The target is a bacterial Hsp70 family protein, possibly a single domain of it.

Target sequence: MGKVIGIDFGTTFSVIAHVNEHGQPEIIPNLESERITPSVIMFEDNLVTVGKIAKQSARAVPEQIVEFVKREMGKSKVEFFRAFNQKDYSPEELSALVLRKLKQDAETYLNEEVTDAVITVPAYFHDAEREATRNAGKIAGLNVLQVMNEPTAAALAYGYRPVG

Starting nanobody (both chains are numbered sequentially): QVKLEESGGGLVQAGGSLRLSCAASERILGIEALAWFRQAPGAEREFVAVIFWDGGDTYYADSVKGRFTISRDNAKVTVYLQMNNLKREDTAVYFCAVEAFDYSSSYPGTITYWGQGTQVTVSS

Here is the predicted structure of the unmutated complex.
Amino acid sequence: MGKVIGIDFGTTFSVIAHVNEHGQPEIIPNLESERITPSVIMFEDNLVTVGKIAKQSARAVPEQIVEFVKREMGKSKVEFFRAFNQKDYSPEELSALVLRKLKQDAETYLNEEVTDAVITVPAYFHDAEREATRNAGKIAGLNVLQVMNEPTAAALAYGYRPVG
Amino acid sequence: QVKLEESGGGLVQAGGSLRLSCAASERILGIEALAWFRQAPGAEREFVAVIFWDGGDTYYADSVKGRFTISRDNAKVTVYLQMNNLKREDTAVYFCAVEAFDYSSSYPGTITYWGQGTQVTVSS
């Protein structure tokens, strides 16, 4: 089953999809059995949580929360970083935390290792932001086959047939 | 059905100014960004400017930076493009776009609404 997953890495929410065994596009639910995942990161002393729990905690512990990371893509660590647990995180590294959760959720649903993805970006992203997105995928353990304009990744989920 | 309508285009002399507007026909939920693109005859559609819904941060193509200003009306879904010191190279059809997250579909995800375009022509 040589599958390519599609990732809509959104500013507020992210979505994962694949082409199922019947050749049909299918949304992959996350571990919480939901079809969307908040693009929110919560840092604790030695734990990083991504998604619904992080979003629900944002009001109580806002200093431990990172949101809207997609807006910072393309900036260097000198231009933007967040410091947690004795590490400075670049926009690429922060985005990779979200992408890694999506990868893991897809692996759980599919019961197989997921190594390949197509990731969508806004039409207004330029070369720097697109390269940053590709790098974030690599950091997350994904071979990013293509970075595509929104909503083209939805078309991947609905009818695209990958080469391999 | 959501429709975006651009206005404010027209013919202007080089060095002049125009202000484009774009309004949605109905409420759009989940807006993340509003943007302007343009397409010159025989060219691909190119990015001009973007303004993010929350916080209002902006970003511009290098070719228009310092001359164009994107803004929005906080009370309505309306985006503007103030174009100053216009050059012949700015001649194009200008399109507005709204990026939003669609919660309500069977297949949730990011969607982009596009306007029909408004012609801007800069004469020498």

All structures and changes in binding here are predictions, not measurements.

Problem: The mutations F52L, Y59F and E99L would impair predicted recognition of the target. True?

Solution: True, severely, and no reliable binding mode emerges. In the template, the best design so far, CDR3's Glu99 forms a salt bridge with the target's Lys70 and a hydrogen bond with its Tyr124. Leucine can make neither, though the two CDR2 mutations may also contribute.

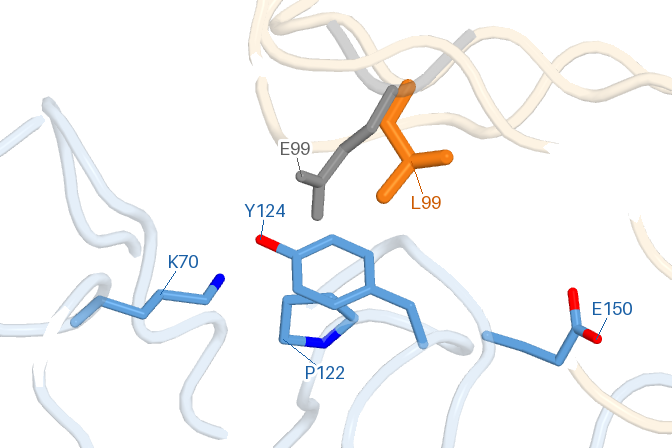
E99L beside target Lys70, Pro122, Tyr124 and Glu150, with the old side chain gray, the new orange and the target blue. Here and below, any dashes link polar atoms that lie close in one sampled model; the description keeps to bonds found in a majority of the models.

Problem: Is the F52L, Y59F, S106G candidate predicted to bind more tightly than the template?

Solution: No, far less tightly, again without a dependable pose. Binder Phe52 normally rests against target Arg71 and Tyr124, while binder Tyr59 only grazes target Glu129. Binder Ser106 bonds to target Arg35 through its backbone, which glycine might make too flexible.

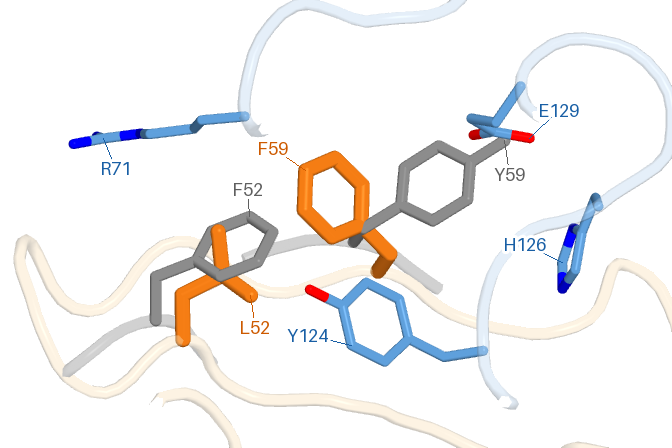
F52L and Y59F with target Arg71, Tyr124, His126 and Glu129.

Problem: I need a binder at least as good as the template. Is the Y103N, T110D candidate expected to clear that bar?

Solution: Yes, it surpasses it and becomes the template. In CDR3, position 103 trades target Phe13 for Ile36. Binder Asp110 keeps the backbone hydrogen bond to target Asp8 and nestles against Asp8 and Glu150, despite their like charges. Binder Tyr107 gains a hydrogen bond to target Pro25's backbone and a contact with Ala154, so the loop may simply sit better.

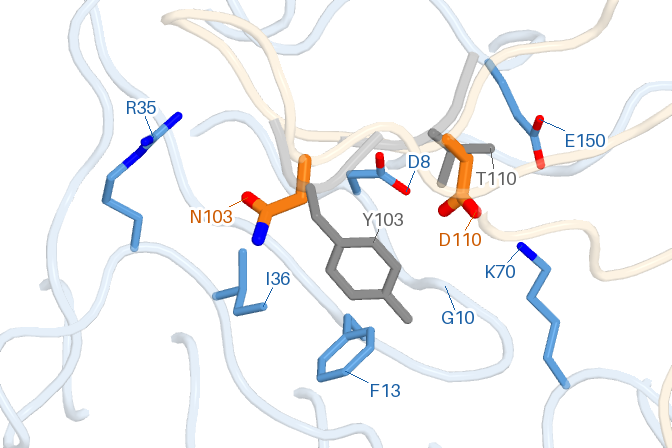
T110D and Y103N with target Asp8, Phe13, Ile36, Lys70 and Glu150.

Problem: D54Y with E99K would weaken modelled recognition. True?

Solution: True, drastically, leaving no trustworthy pose. Binder Lys99 puts a positive charge where glutamate paired with target Lys70, plausibly causing repulsion. Binder Tyr54 adds bulk where aspartate's backbone bonded to target Arg71.

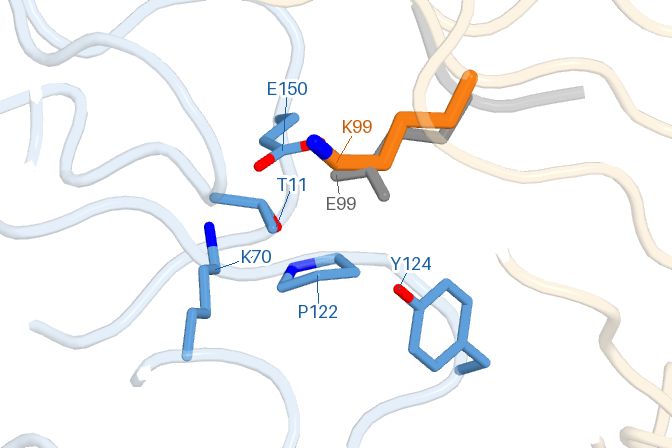
E99K with target Lys70, Pro122, Tyr124 and Glu150.

Problem: Does the W53E, N103Y, D110T candidate bind more tightly than the template in the prediction?

Solution: No, less tightly. Binder positions 103 and 110 revert, restoring contact with target Phe13 and an extra hydrogen bond to target Asp8, but binder Tyr107 loses its bond to target Pro25. Binder position 53 gives up only a faint touch on target Arg71, so the reversions seem the likelier cause.

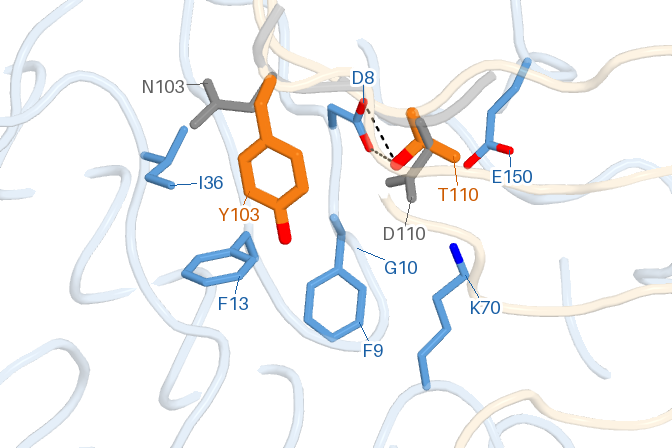
D110T and N103Y with target Asp8, Phe13, Ile36 and Glu150.

Problem: I need to match the template or beat it. Is the G109R, D110T candidate predicted to manage that?

Solution: No, it falls short. Binder Arg109 reaches target Thr152, where glycine only skimmed Asp8 and Val15. Binder Thr110 removes the like-charge pairing but also the close fit against target Asp8 and Glu150, which may matter more.

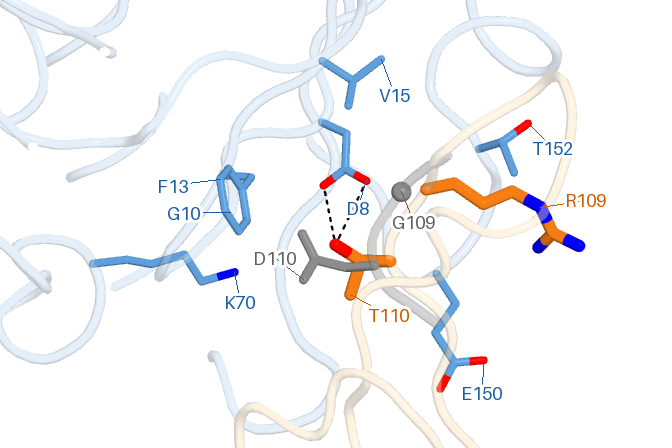
D110T and G109R with target Asp8, Val15, Glu150 and Thr152.

Problem: G30N, F52I and I111K would impair computed recognition. True?

Solution: Not true; recognition would improve, and this candidate becomes the template. Binder Ile52 touches target Arg71 and Tyr124 more lightly than phenylalanine did. Binder Glu32 and Asp54 give up hydrogen bonds, but both gain salt bridges to target Arg71, perhaps because the smaller side chain leaves room. Binder position 30 stays off the interface, and 111 still only brushes target Glu150.

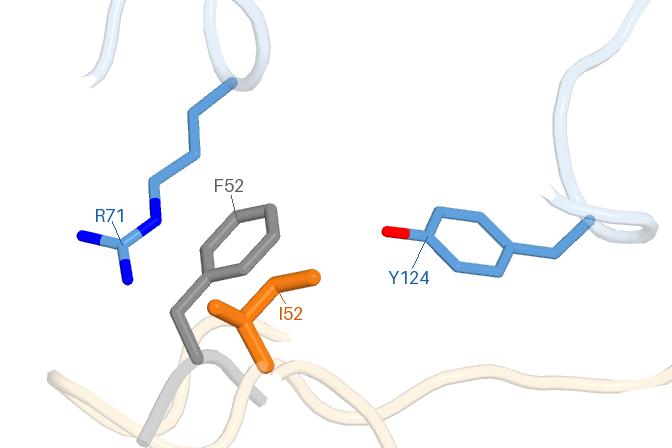
F52I with target Arg71 and Tyr124.

Problem: Is the L29S, L34M, Y59D candidate expected to bind more tightly than the template?

Solution: Yes, more tightly, and it takes over as template. Binder Asp59 in CDR2 hydrogen-bonds to target His126, where tyrosine had no lasting contact. That is a plausible source of the gain, although the two CDR1 mutations, which make no stable target contact, could help indirectly.

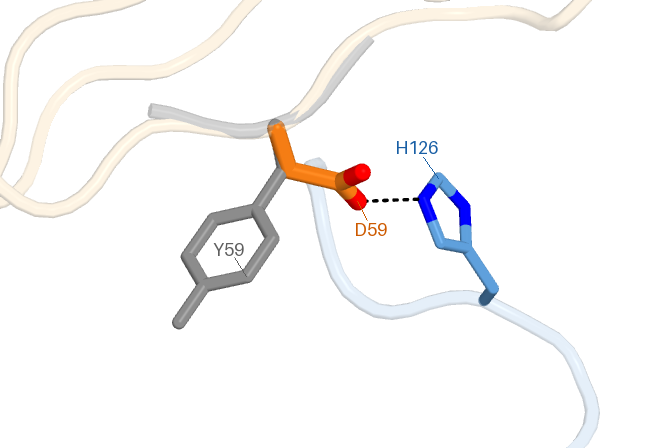
Y59D with target His126.

Problem: I need a binder no weaker than the template. Does the E99Q, F101R, Y107N candidate qualify in the model?

Solution: No, it falls far short. Binder Phe101 fills a hydrophobic patch of target Phe13, Val15 and Ile36; arginine keeps only Phe13, adding a bond to its backbone. Binder Asn107 loses tyrosine's contact with target Ile27, while binder Gln99 still meets target Pro122 and Tyr124. Lost nonpolar contact probably hurts.

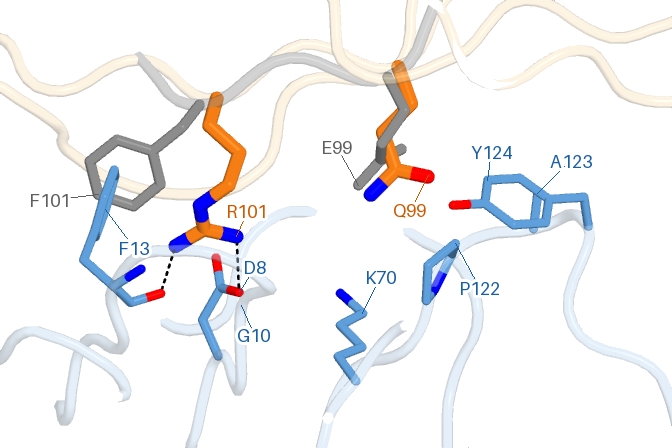
F101R and E99Q with target Phe13, Lys70, Pro122 and Tyr124.

Problem: V50L, F101Y and Y107F would harm predicted recognition. True?

Solution: True, greatly, despite their conservative chemistry. Binder Leu50 still meets target Tyr124, and binder Phe107 spreads across target Pro25, Glu26, Ile27 and Ala153. Binder Tyr101 loses target Val15, suggesting that its hydroxyl suits the nonpolar patch poorly.

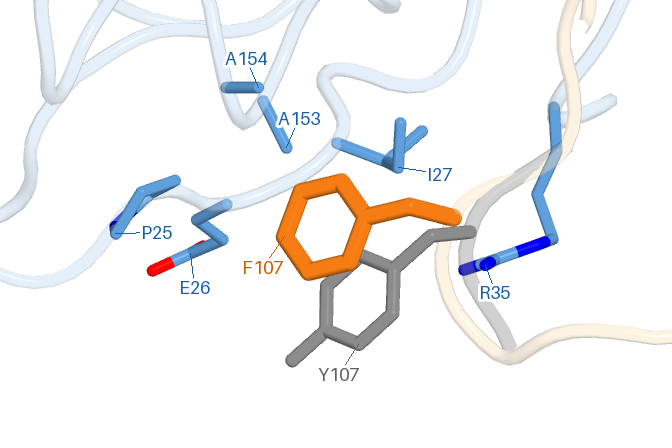
Y107F with target Pro25, Glu26, Ile27 and Ala153.

Problem: Is the I52F, S106K, D110T candidate modelled as a tighter binder than the template?

Solution: No, a much weaker one. Binder Lys106 keeps the backbone bond to target Arg35, but brings like charge near it. With Phe52 and Thr110 back in the binder, several earlier hydrogen bonds return, while its Glu32 loses the salt bridge to target Arg71 and its Asp59 the bond to target His126. The trade appears unfavorable.

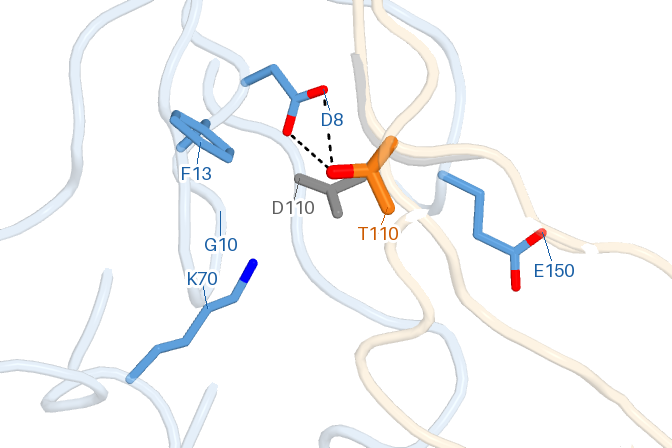
D110T with target Asp8, Lys70 and Glu150.

Problem: I need at least the template's predicted affinity. Does the G109H, D110E candidate deliver it?

Solution: No, it misses widely. Binder His109 meets target Pro151, and the longer binder Glu110 shifts from target Glu150 to Gly10. Binder contacts with target Arg71, His126 and Ile36 also drop away, suggesting that extra bulk here unsettles the wider interface.

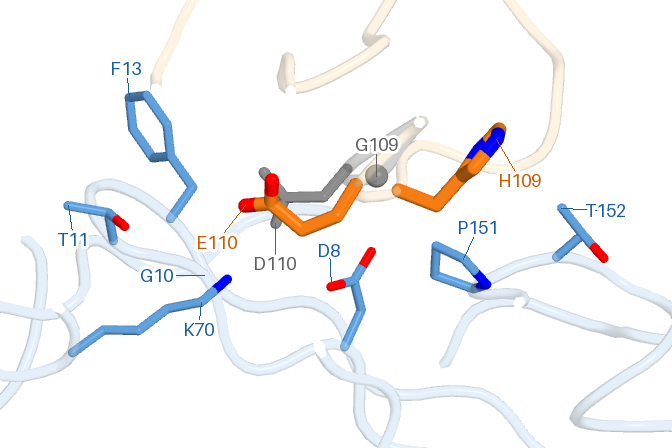
D110E and G109H with target Asp8, Gly10, Pro151 and Thr152.

Problem: V50A, F101L and Y107D would reduce computed recognition. True?

Solution: True, sharply. Binder Ala50 retains target Tyr124, but binder Leu101 reaches only Phe13 of the target's hydrophobic patch, and binder Asp107 abandons target Ile27. Being nonpolar may not be enough at position 101.

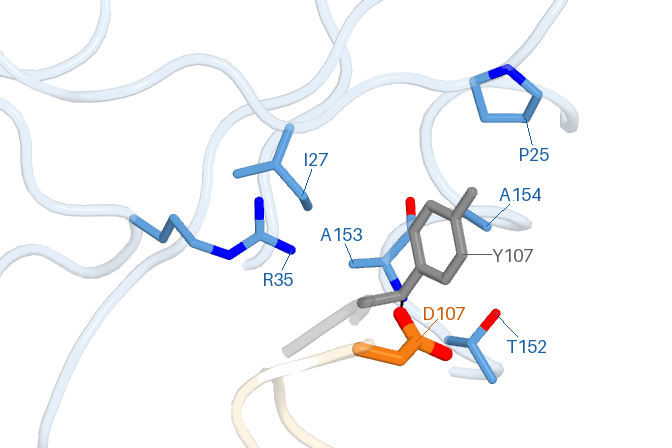
Y107D with target Pro25, Ile27, Thr152 and Ala154.

Problem: Is the F101W, G109H, T112H candidate predicted to hold the target more tightly than the template does?

Solution: No, far less tightly, with no credible pose. All three mutations enlarge CDR3 residues, including Phe101 in the target's hydrophobic patch and Thr112 near target Glu150. Crowding is possible, but there are no reliable contacts to confirm it.

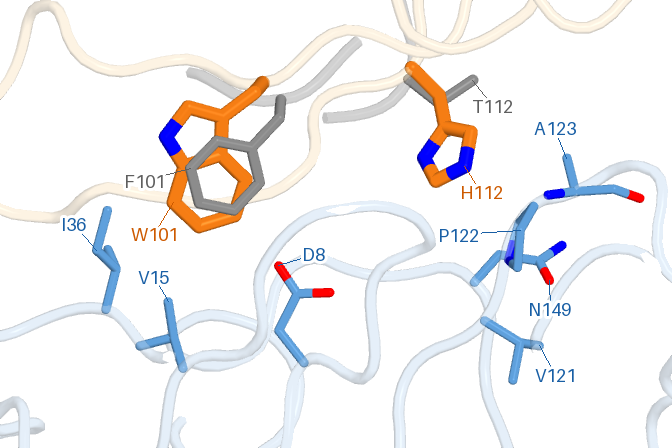
F101W and T112H with target Asp8, Val15, Ile36 and Asn149.

Problem: I need a binder that keeps up with the template. Is the F101I, G109F, K111Q candidate expected to?

Solution: No, it trails badly. Binder Phe109 gains broad contact with target Asp8, Val15, Ile27, Thr152 and Ala154. However, binder Ile101 loses its hold on the target, and binder Gln111 drops lysine's contact with target Thr152. A ring at 109 apparently cannot offset these losses.

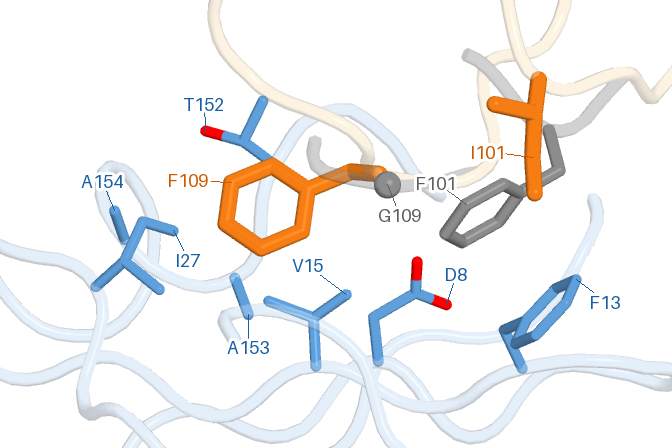
G109F and F101I with target Phe13, Val15, Ile27 and Thr152.

Problem: D59E, F101Y and K111W would impair modelled recognition. True?

Solution: True, severely, and the pose becomes uncertain. The mutations lengthen the binder's link to target His126, again add a hydroxyl at the hydrophobic patch, and place a bulky ring by target Thr152. Any of these could be responsible.

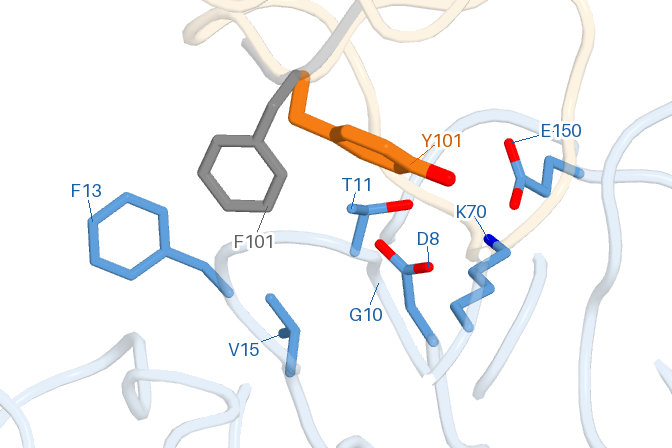
F101Y, overlaid on the template's pose, with target Asp8, Phe13 and Val15.

Problem: Does the E99H, F101T, D110K candidate have tighter predicted binding than the template?

Solution: No, far weaker, without a convincing pose. The binder loses its ring at 101 and two acidic side chains near target Lys70. Lysine at 110 might seem suited to target Asp8 and Glu150, but any benefit is invisible in this combination.

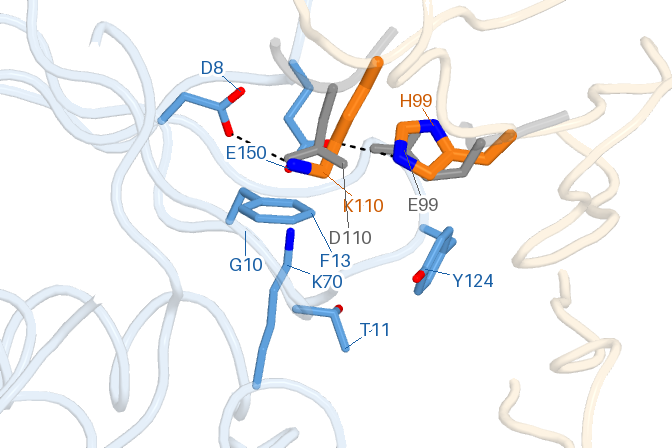
D110K and E99H with target Asp8, Lys70, Tyr124 and Glu150.

The best design carries L29S, G30N, L34M, F52I, Y59D, Y103N, T110D and I111K, and is predicted to bind far better than the starting nanobody.

Final sequence: QVKLEESGGGLVQAGGSLRLSCAASERISNIEAMAWFRQAPGAEREFVAVIIWDGGDTDYADSVKGRFTISRDNAKVTVYLQMNNLKREDTAVYFCAVEAFDNSSSYPGDKTYWGQGTQVTVSS

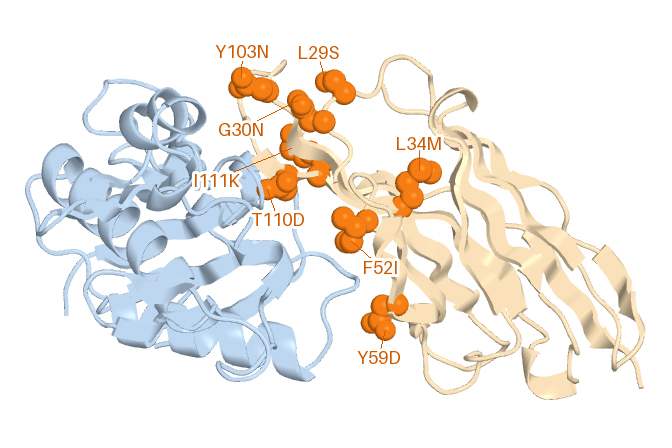
The final complex, with the target pale blue, the binder pale orange and side chains that differ from the start as orange spheres.

Because mutations came in groups, individual preferences remain inferences. The predictions favor phenylalanine at binder position 101 against target Phe13, Val15 and Ile36, with Tyr107 and Pro108 covering target Ile27. Target Tyr124 is best surrounded by the binder's largely nonpolar Ala33, Phe37, Phe47, Val50 and Ile52, together with Glu99.

Among polar contacts, the predictions favor binder Glu32 and Asp54 pairing with target Arg71, binder Asp59 bonding to target His126, and backbone bonds from binder Ser106 to target Arg35 and binder Asp110 to target Asp8. They disfavor candidates that replace the binder's Phe101, Glu99 or Tyr107, enlarge its Gly109, or swap out its Asp110, even though that aspartate sits among the target's acidic residues.